Q: Which surface of the target, a DUF4783 domain-containing protein, does this 75-residue minibinder cover?

Target: MKTSLNIFLLVVLFFGAMSQSYAQDKFEDEPQVIFNKIESGIKEFDVNRFSDYFQSETFVSFINGVSGSFSSNQLFFIVQDFINSYKPISFRITKISSGPQYSFATGFYNYSYEGIKGVAKFYISLKTENGSWRISQISIN

Starting binder: NDDEEELERLEEKIRREFEIAAKLLEDIEDIAELLANSDDEDDNKKIAKQIAILMEFLYDRLEEIVRLVREYAAV

Predicted starting complex, target first:
């Protein structure tokens, strides 16, 4: 009985330590985690999954004609409106590159716009500032 | 008229492509400065590979600009 309780306590401590290790500040997230959140957020029509990673001004260029640098609050609605009108059928990353201060992903955004299917190429870049990764650019063209 | 609308559409696409190319060039310049200031062999290898990939993306955007300009001229 004491041996079983000690094993249970060790397992709980192990999972507790693992949980704290995974409960990192999102600003310390590695690039692959951020790209995965962008992918899932786009597929689920939920910009909240990645909007906290926007820089204070982030450059975007979309096939709907939106182009320029926007604040994070503006970008939330710009991206949400885009994925609601150019509905993602698939979002496929074909290349990722991660470096010490820059990371980027490219691939294909297959969409339905007013019932008509199309394909756009995307490019997303991340930059680190003071050890935190942030979204620097989103291009879907 | 339809030709004027098509020319305006192509102009807008060309403008966007130039903006994307300009941002890629800014990134290449910034990354090249990282390489020039870095002593870390493993980091330098990653940075050099990133420059090569960004140059490839830049070339792709330039090819698209050429294609759009030819399309513009054909209207």
């Amino acid at each position: 009985m004491k041996t079983s309780l000690n094993i249970f306590l060790l397992v709980v401590l192990f999972f507790g330590a693992m949980s704290q290790s995974y409960a990192q500040d999102k600003f310390e997230d590695e690039p692959q985690v951020i790209f995965n959140k962008i992918e899932s957020g786009i597929k689920e029509f939920d910009v909240n999954r990645f909007s906290d990673y926007f820089q204070s001004e982030t450059f975007v260029s979309f096939i709907n004609g939106v182009s320029g640098s926007f604040s994070s609050n503006q970008l939330f609605f710009i991206v949400q409106d885009f994925i609601n009108s150019y509905k993602p059928i698939s979002f496929r990353i074909t290349k990722i590159s991660s470096g010490p201060q820059y990371s980027f992903a490219t691939g294909f955004y297959n969409y339905s716009y007013e019932g008509i299917k199309g394909v756009a190429k995307f490019y997303i870049s991340l930059k680190t500032e003071n050890g935190s990764w942030r979204i620097s650019q989103i291009s879907i063209n | 008229n339809d030709d004027e609308e098509e020319l305006e559409r192509l102009e807008e696409k060309i403008r966007r492509e130039f903006e994307i190319a300009a941002k890629l060039l800014e990134d290449i310049e910034d990354i090249a400065e990282l390489l020039a200031n870095s002593d870390d062999e493993d980091d330098n290898k990653k940075i050099a590979k990133q420059i090569a990939i960004l140059m490839e993306f830049l070339y792709d955007r330039l090819e698209e600009i050429v294609r759009l300009v030819r399309e513009y001229a054909a209207v």

A: Two binder helices lie across the target's beta strands and an adjoining loop, covering its aromatic Tyr102, Phe104 and Tyr123. Every structure here, and every gain, loss or tie, is computed rather than measured.

Q: Binder Ile31 rests on target Tyr102, and binder Phe57 on target Phe104, Thr106 and Tyr123. How does Ile31 to Ala with Phe57 to Tyr rank against the start?

A: The start is predicted to bind more strongly and remains the working design. Tyr57 hydrogen-bonds to Thr106 but leaves Phe104, while Ala31 hardly reaches Tyr102. Lost packing at either site could be responsible.

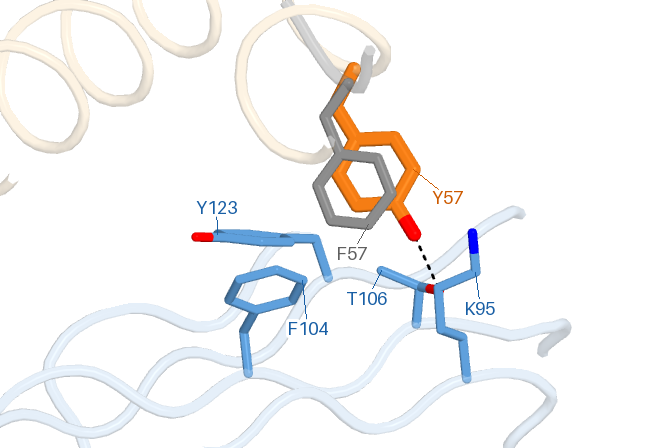
Phe57 to Tyr, with the old side chain gray, the new one orange, and target Phe104, Thr106 and Tyr123 blue. Only one of the repeated predictions is pictured each time, with dashes for its possible hydrogen bonds; a bond that most other predictions lack is treated as absent in the text.

Q: Binder Glu12 grazes target Gly65, and binder Leu34 meets target Gln101 and Tyr102. Is binding increased, decreased or unchanged by Glu12 to Tyr with Leu34 to Ile?

A: Essentially unchanged in the prediction, so neither is kept. Tyr12 packs against Gly65 and hydrogen-bonds to its backbone, perhaps offsetting Ile34's loss of Tyr102.

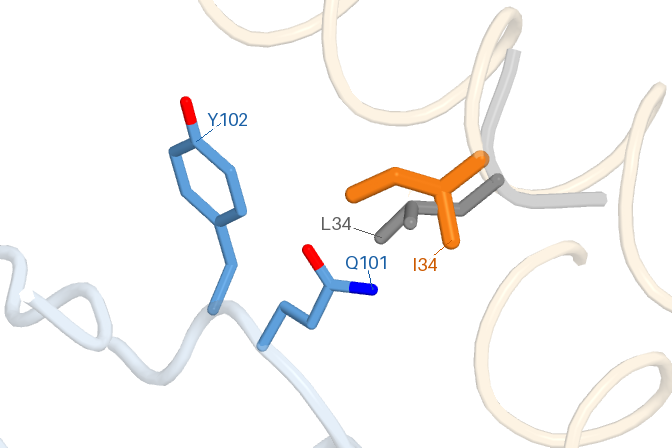
Leu34 to Ile, beside target Gln101 and Tyr102.

Q: Binder Glu19 hydrogen-bonds to target Ser67, while binder Asp27 touches target Tyr102 and salt-bridges to Lys127. What should Glu19 to Gln with Asp27 to Gly do?

A: It is expected to diminish binding. Gln19 keeps its bond and adds target Phe59, so the likelier cost is glycine, which loses the salt bridge and most of the packing.

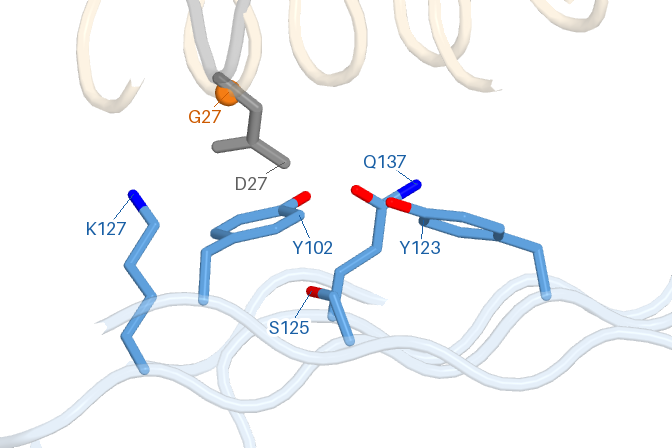
Asp27 to Gly, near target Tyr102 and Lys127.

Q: Binder Asp30 packs against and hydrogen-bonds to target Tyr102, and pairs with Lys127. Is Asp30 to Val an improvement or a regression?

A: A predicted regression. Valine keeps the packing but neither polar interaction, suggesting that those matter here.

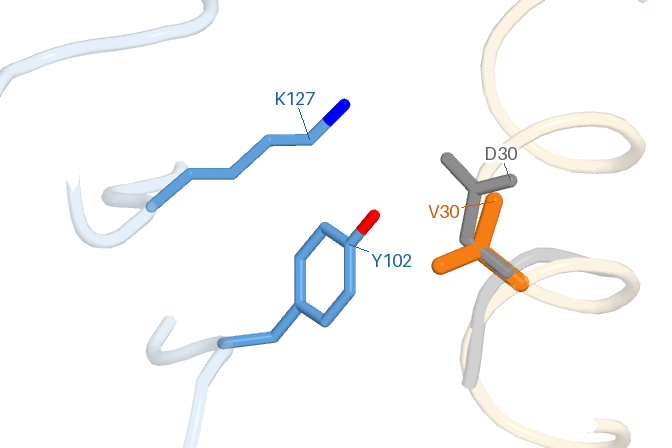
Asp30 to Val, beside target Tyr102 and Lys127.

Q: Binder Glu17 has no lasting target contact. Should Glu17 to Ile bind worse?

A: No, it is modelled as about the same and is not kept. Ile17 only brushes target Asn141, and contacts gained and lost elsewhere may balance.

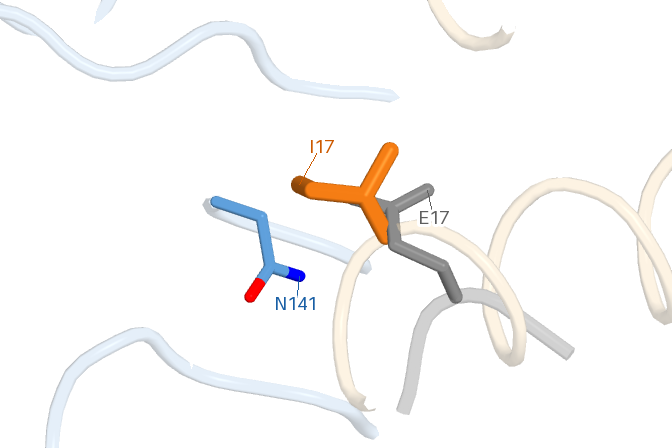
Glu17 to Ile, near target Asn141.

Q: Binder Arg16 hydrogen-bonds to target Asn141, and binder Asp27 still meets Tyr102 and Lys127. How does Arg16 to Lys with Asp27 to Phe rank?

A: The working design is predicted to bind far more strongly. Lys16 keeps Asn141 and bonds to target Phe62's backbone. Phe27 packs against target Tyr102 and Ser125 but loses the salt bridge. A ring may suit this polar site poorly, though neither substitution is isolated.

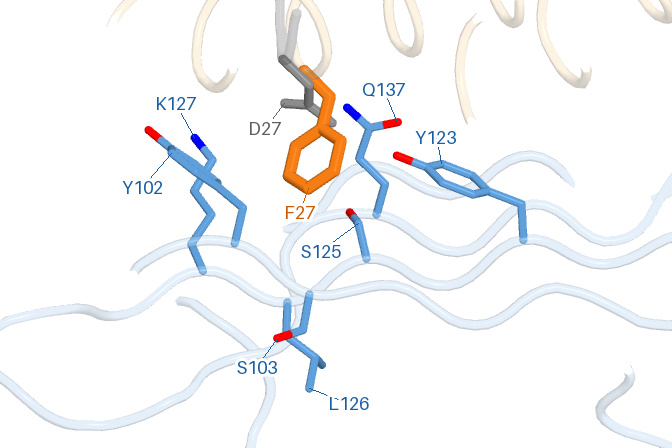
Asp27 to Phe, among target Tyr102, Ser125 and Lys127.

Q: Binder Ile20 sits against target Ser61. How would you classify Ile20 to Ser?

A: Computed binding increases, making this the working design. Ser20 hydrogen-bonds to target Ser139, and binder Arg16 gains target Phe62 and Ile63, although binder Phe57 leaves Phe104. Removing the branched isoleucine may let the helix settle better.

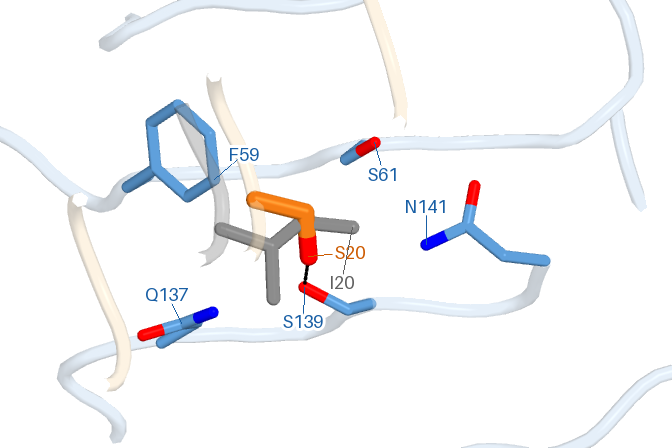
Ile20 to Ser, near target Ser61 and Ser139.

Q: Binder Ile31 touches target Tyr102, and binder Glu56 now salt-bridges to target Lys95. What is expected from Ile31 to Arg with Glu56 to Lys?

A: Greatly diminished binding is expected. The variant cannot be placed reliably, so its contacts are unknown. Lysine might repel Lys95, and arginine might fit poorly where isoleucine packs.

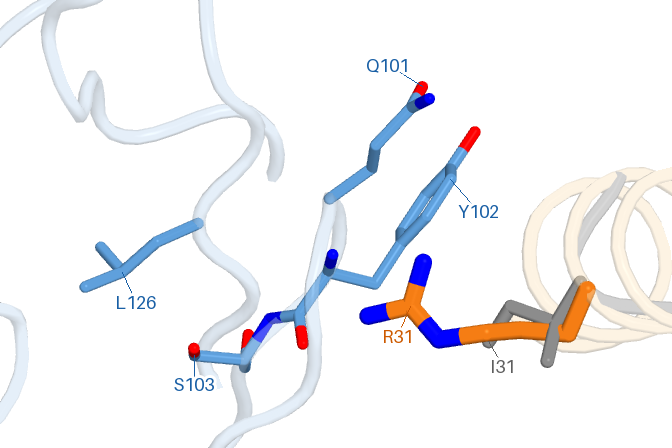
Ile31 to Arg, overlaid on the earlier design's pose, near target Gln101 and Tyr102.

Q: Binder Leu54 lies against target Phe104 and Tyr123. Is Leu54 to Tyr, with Glu56 to Leu at that Lys95 salt bridge, an improvement or a regression?

A: A large predicted regression. Tyr54 retains only Phe104, and Leu56 makes no stable contact. Crowding by the ring, the missing charge pair, or both could explain it.

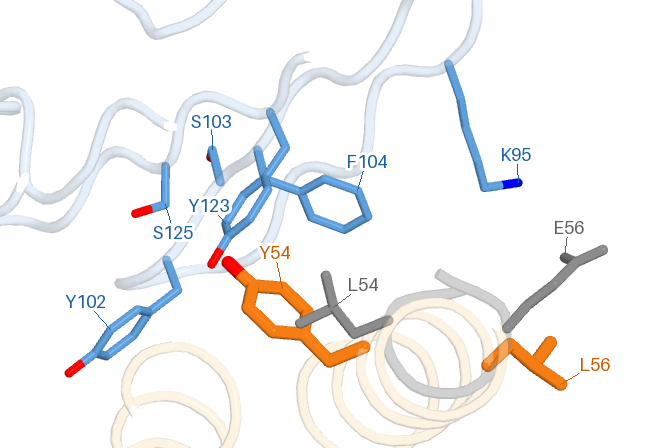
Leu54 to Tyr and Glu56 to Leu, with target Lys95, Phe104 and Tyr123.

Q: Binder Gln50 hydrogen-bonds to target Tyr102's backbone and touches Phe104. Should Gln50 to Leu bind worse?

A: Yes, far worse by prediction, with no trustworthy placement on the target. Leucine's side chain cannot make that bond, which probably helps anchor the second helix.

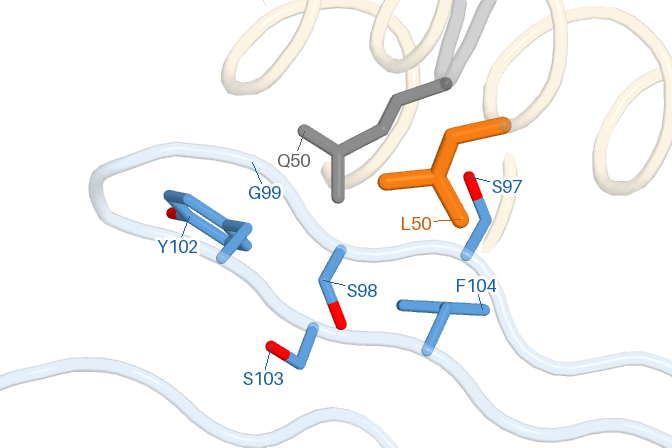
Gln50 to Leu, near target Tyr102 and Phe104.

Q: How does binder Glu19 to Arg rank, given the glutamate's bond to target Ser67?

A: The two designs look equivalent in the prediction, so glutamate stays. Arginine merely skims target Phe59, Ser67 and Gly68, suggesting the bond is dispensable.

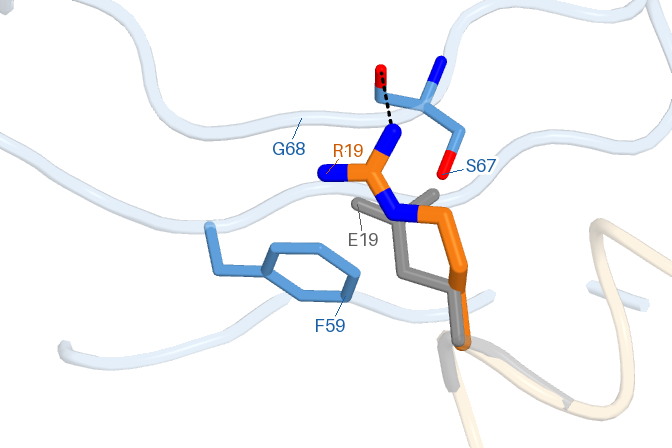
Glu19 to Arg, beside target Phe59, Ser67 and Gly68.

Q: Binder Asp27 now hydrogen-bonds to target Tyr123, and binder Ile53 meets target Phe104. How would you classify Asp27 to Glu with Ile53 to Leu?

A: Predicted binding increases, and both join the working design. Glu27 packs against target Tyr102 and hydrogen-bonds to Tyr123, Ser125 and Ser136, while Leu53 keeps Phe104. Glutamate's extra reach plausibly helps, though leucine may contribute.

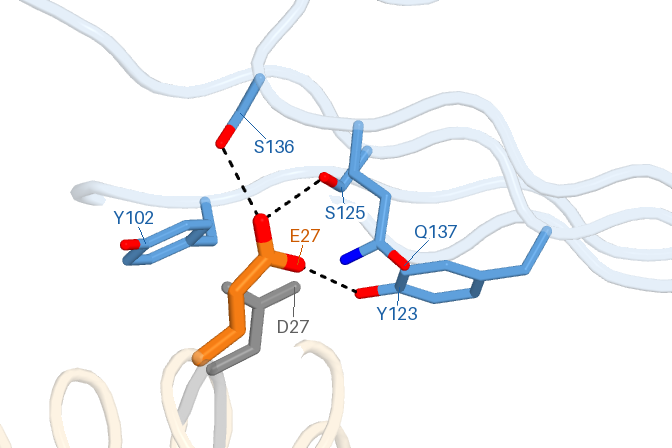
Asp27 to Glu, among target Tyr102, Tyr123, Ser125 and Ser136.

Q: Binder Gln50 still holds target Tyr102 and Phe104, and binder Asp60 packs and pairs with target Lys121. What should Gln50 to Leu with Asp60 to Glu do?

A: It is expected to weaken binding sharply. Glu60 keeps the salt bridge, and Leu50 contacts target Ser97 and Tyr102. As with leucine alone, the missing backbone bond is the likely cause.

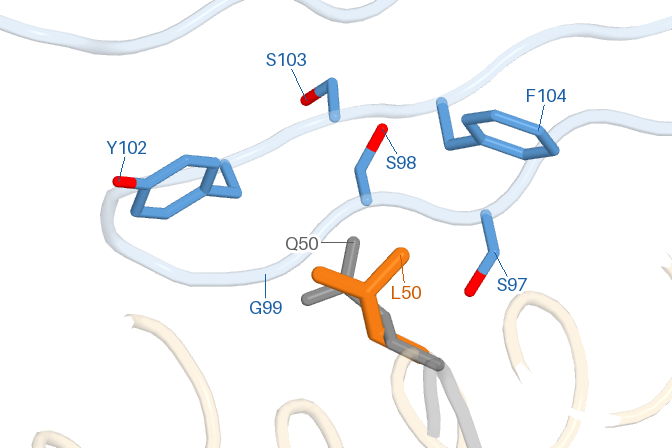
Gln50 to Leu, near target Ser97, Tyr102 and Phe104.

Q: Binder Ser20 bonds to target Ser139, while binder Glu64 has no regular target partner. Is Ser20 to Phe with Glu64 to Ser an improvement or a regression?

A: Neither; it is computed to be on par and is not kept. Ser64 stays unengaged, and Phe20 spreads over target Tyr123, Gln137, Ser139 and Asn141. That packing may offset losing the serine's bond and binder Glu56's salt bridge.

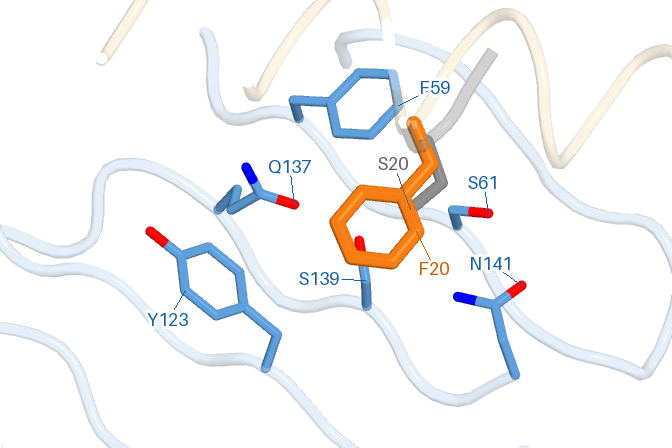
Ser20 to Phe, among target Tyr123, Gln137, Ser139 and Asn141.

Q: Binder Glu17 now touches target Asn141, and binder Phe57 rests on target Thr106 and Tyr123. Should Glu17 to Gln with Phe57 to Tyr bind worse?

A: No, it is predicted to bind better, and both are kept. Those contacts persist, Tyr57 hydrogen-bonds to target Phe122's backbone, and binder Lys23 and Glu27 gain target Gln137. The hydroxyl may help, but tyrosine is never tried alone, and alongside Ala31 it bonds elsewhere in a less favorable variant.

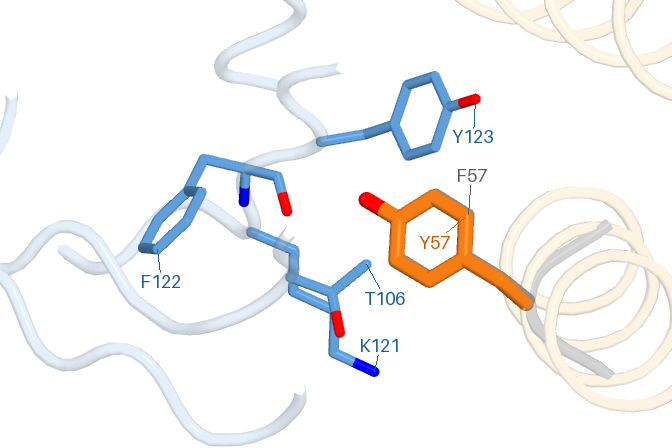
Phe57 to Tyr, beside target Thr106, Phe122 and Tyr123.

Q: Binder Glu27 contacts target Tyr102, Tyr123, Ser125, Ser136 and Gln137. How does Glu27 to Asp rank?

A: The working design is predicted to bind more strongly. Aspartate keeps only the Tyr123 bond. This isolates position 27 and suggests that reach matters, since the charge is the same.

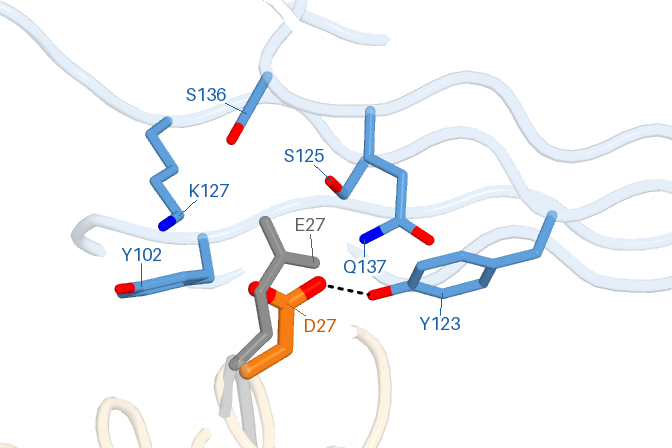
Glu27 to Asp, among target Tyr123, Ser125 and Ser136.

Q: Binder Lys13 lacks a lasting target contact, and binder Ser20 bonds to target Ser139. How would you classify Lys13 to Glu with Ser20 to Phe?

A: Modelled binding is about unchanged, so neither is kept. Glu13 stays free, while Phe20 lies against target Tyr123 and Ser139, again apparently trading a hydrogen bond for packing.

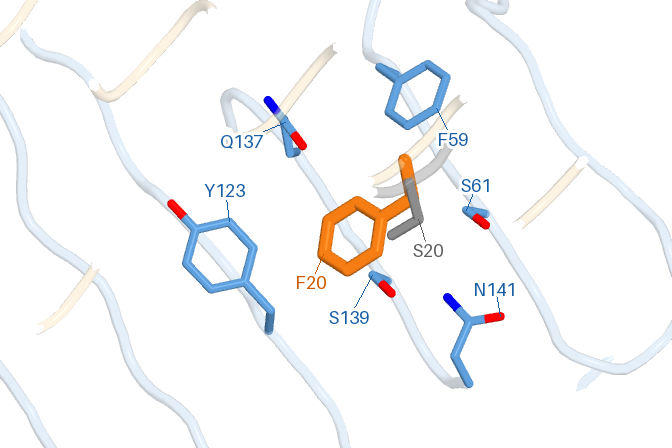
Ser20 to Phe, near target Tyr123 and Ser139.

Q: Which design is best overall?

A: The one carrying Glu17 to Gln, Ile20 to Ser, Asp27 to Glu, Ile53 to Leu and Phe57 to Tyr. It is predicted to bind far better than the start, with a confidently modelled interface.

Final binder: NDDEEELERLEEKIRRQFESAAKLLEEIEDIAELLANSDDEDDNKKIAKQIALLMEYLYDRLEEIVRLVREYAAV

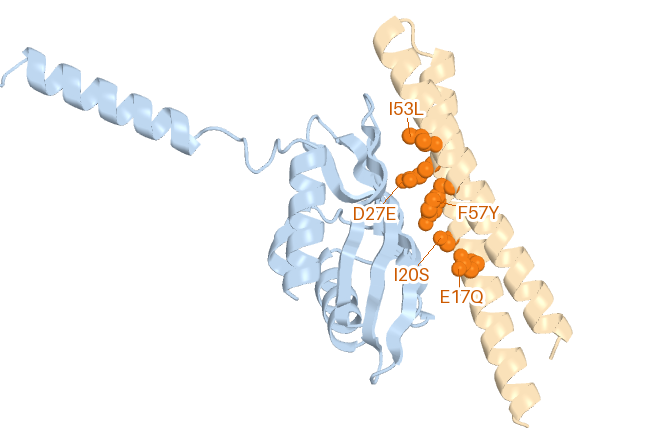
The final complex, with the target pale blue, the binder pale orange and substituted side chains as orange spheres.

Q: What does this target want from a binder?

A: The predictions favor hydrophobic packing combined with well-placed polar groups. Binder Leu24, Ile31, Leu34, Leu53, Leu54 and Tyr57 cover target Tyr102, Phe104 and Tyr123. Binder Glu27 supplies an acid long enough to reach a cluster of target hydroxyls, Gln50 an amide for the target backbone, and Asp30 a polar partner for Tyr102. Binder position 20 prefers serine to isoleucine and seems to accept phenylalanine, while 17 and 19 tolerate change.

The predictions argue against shortening binder Glu27, or putting valine at 30 or leucine at 50. Less certainly, because those substitutions come in pairs, they disfavor glycine or phenylalanine at 27, alanine or arginine at 31, tyrosine at 54, and removing the acid at 56.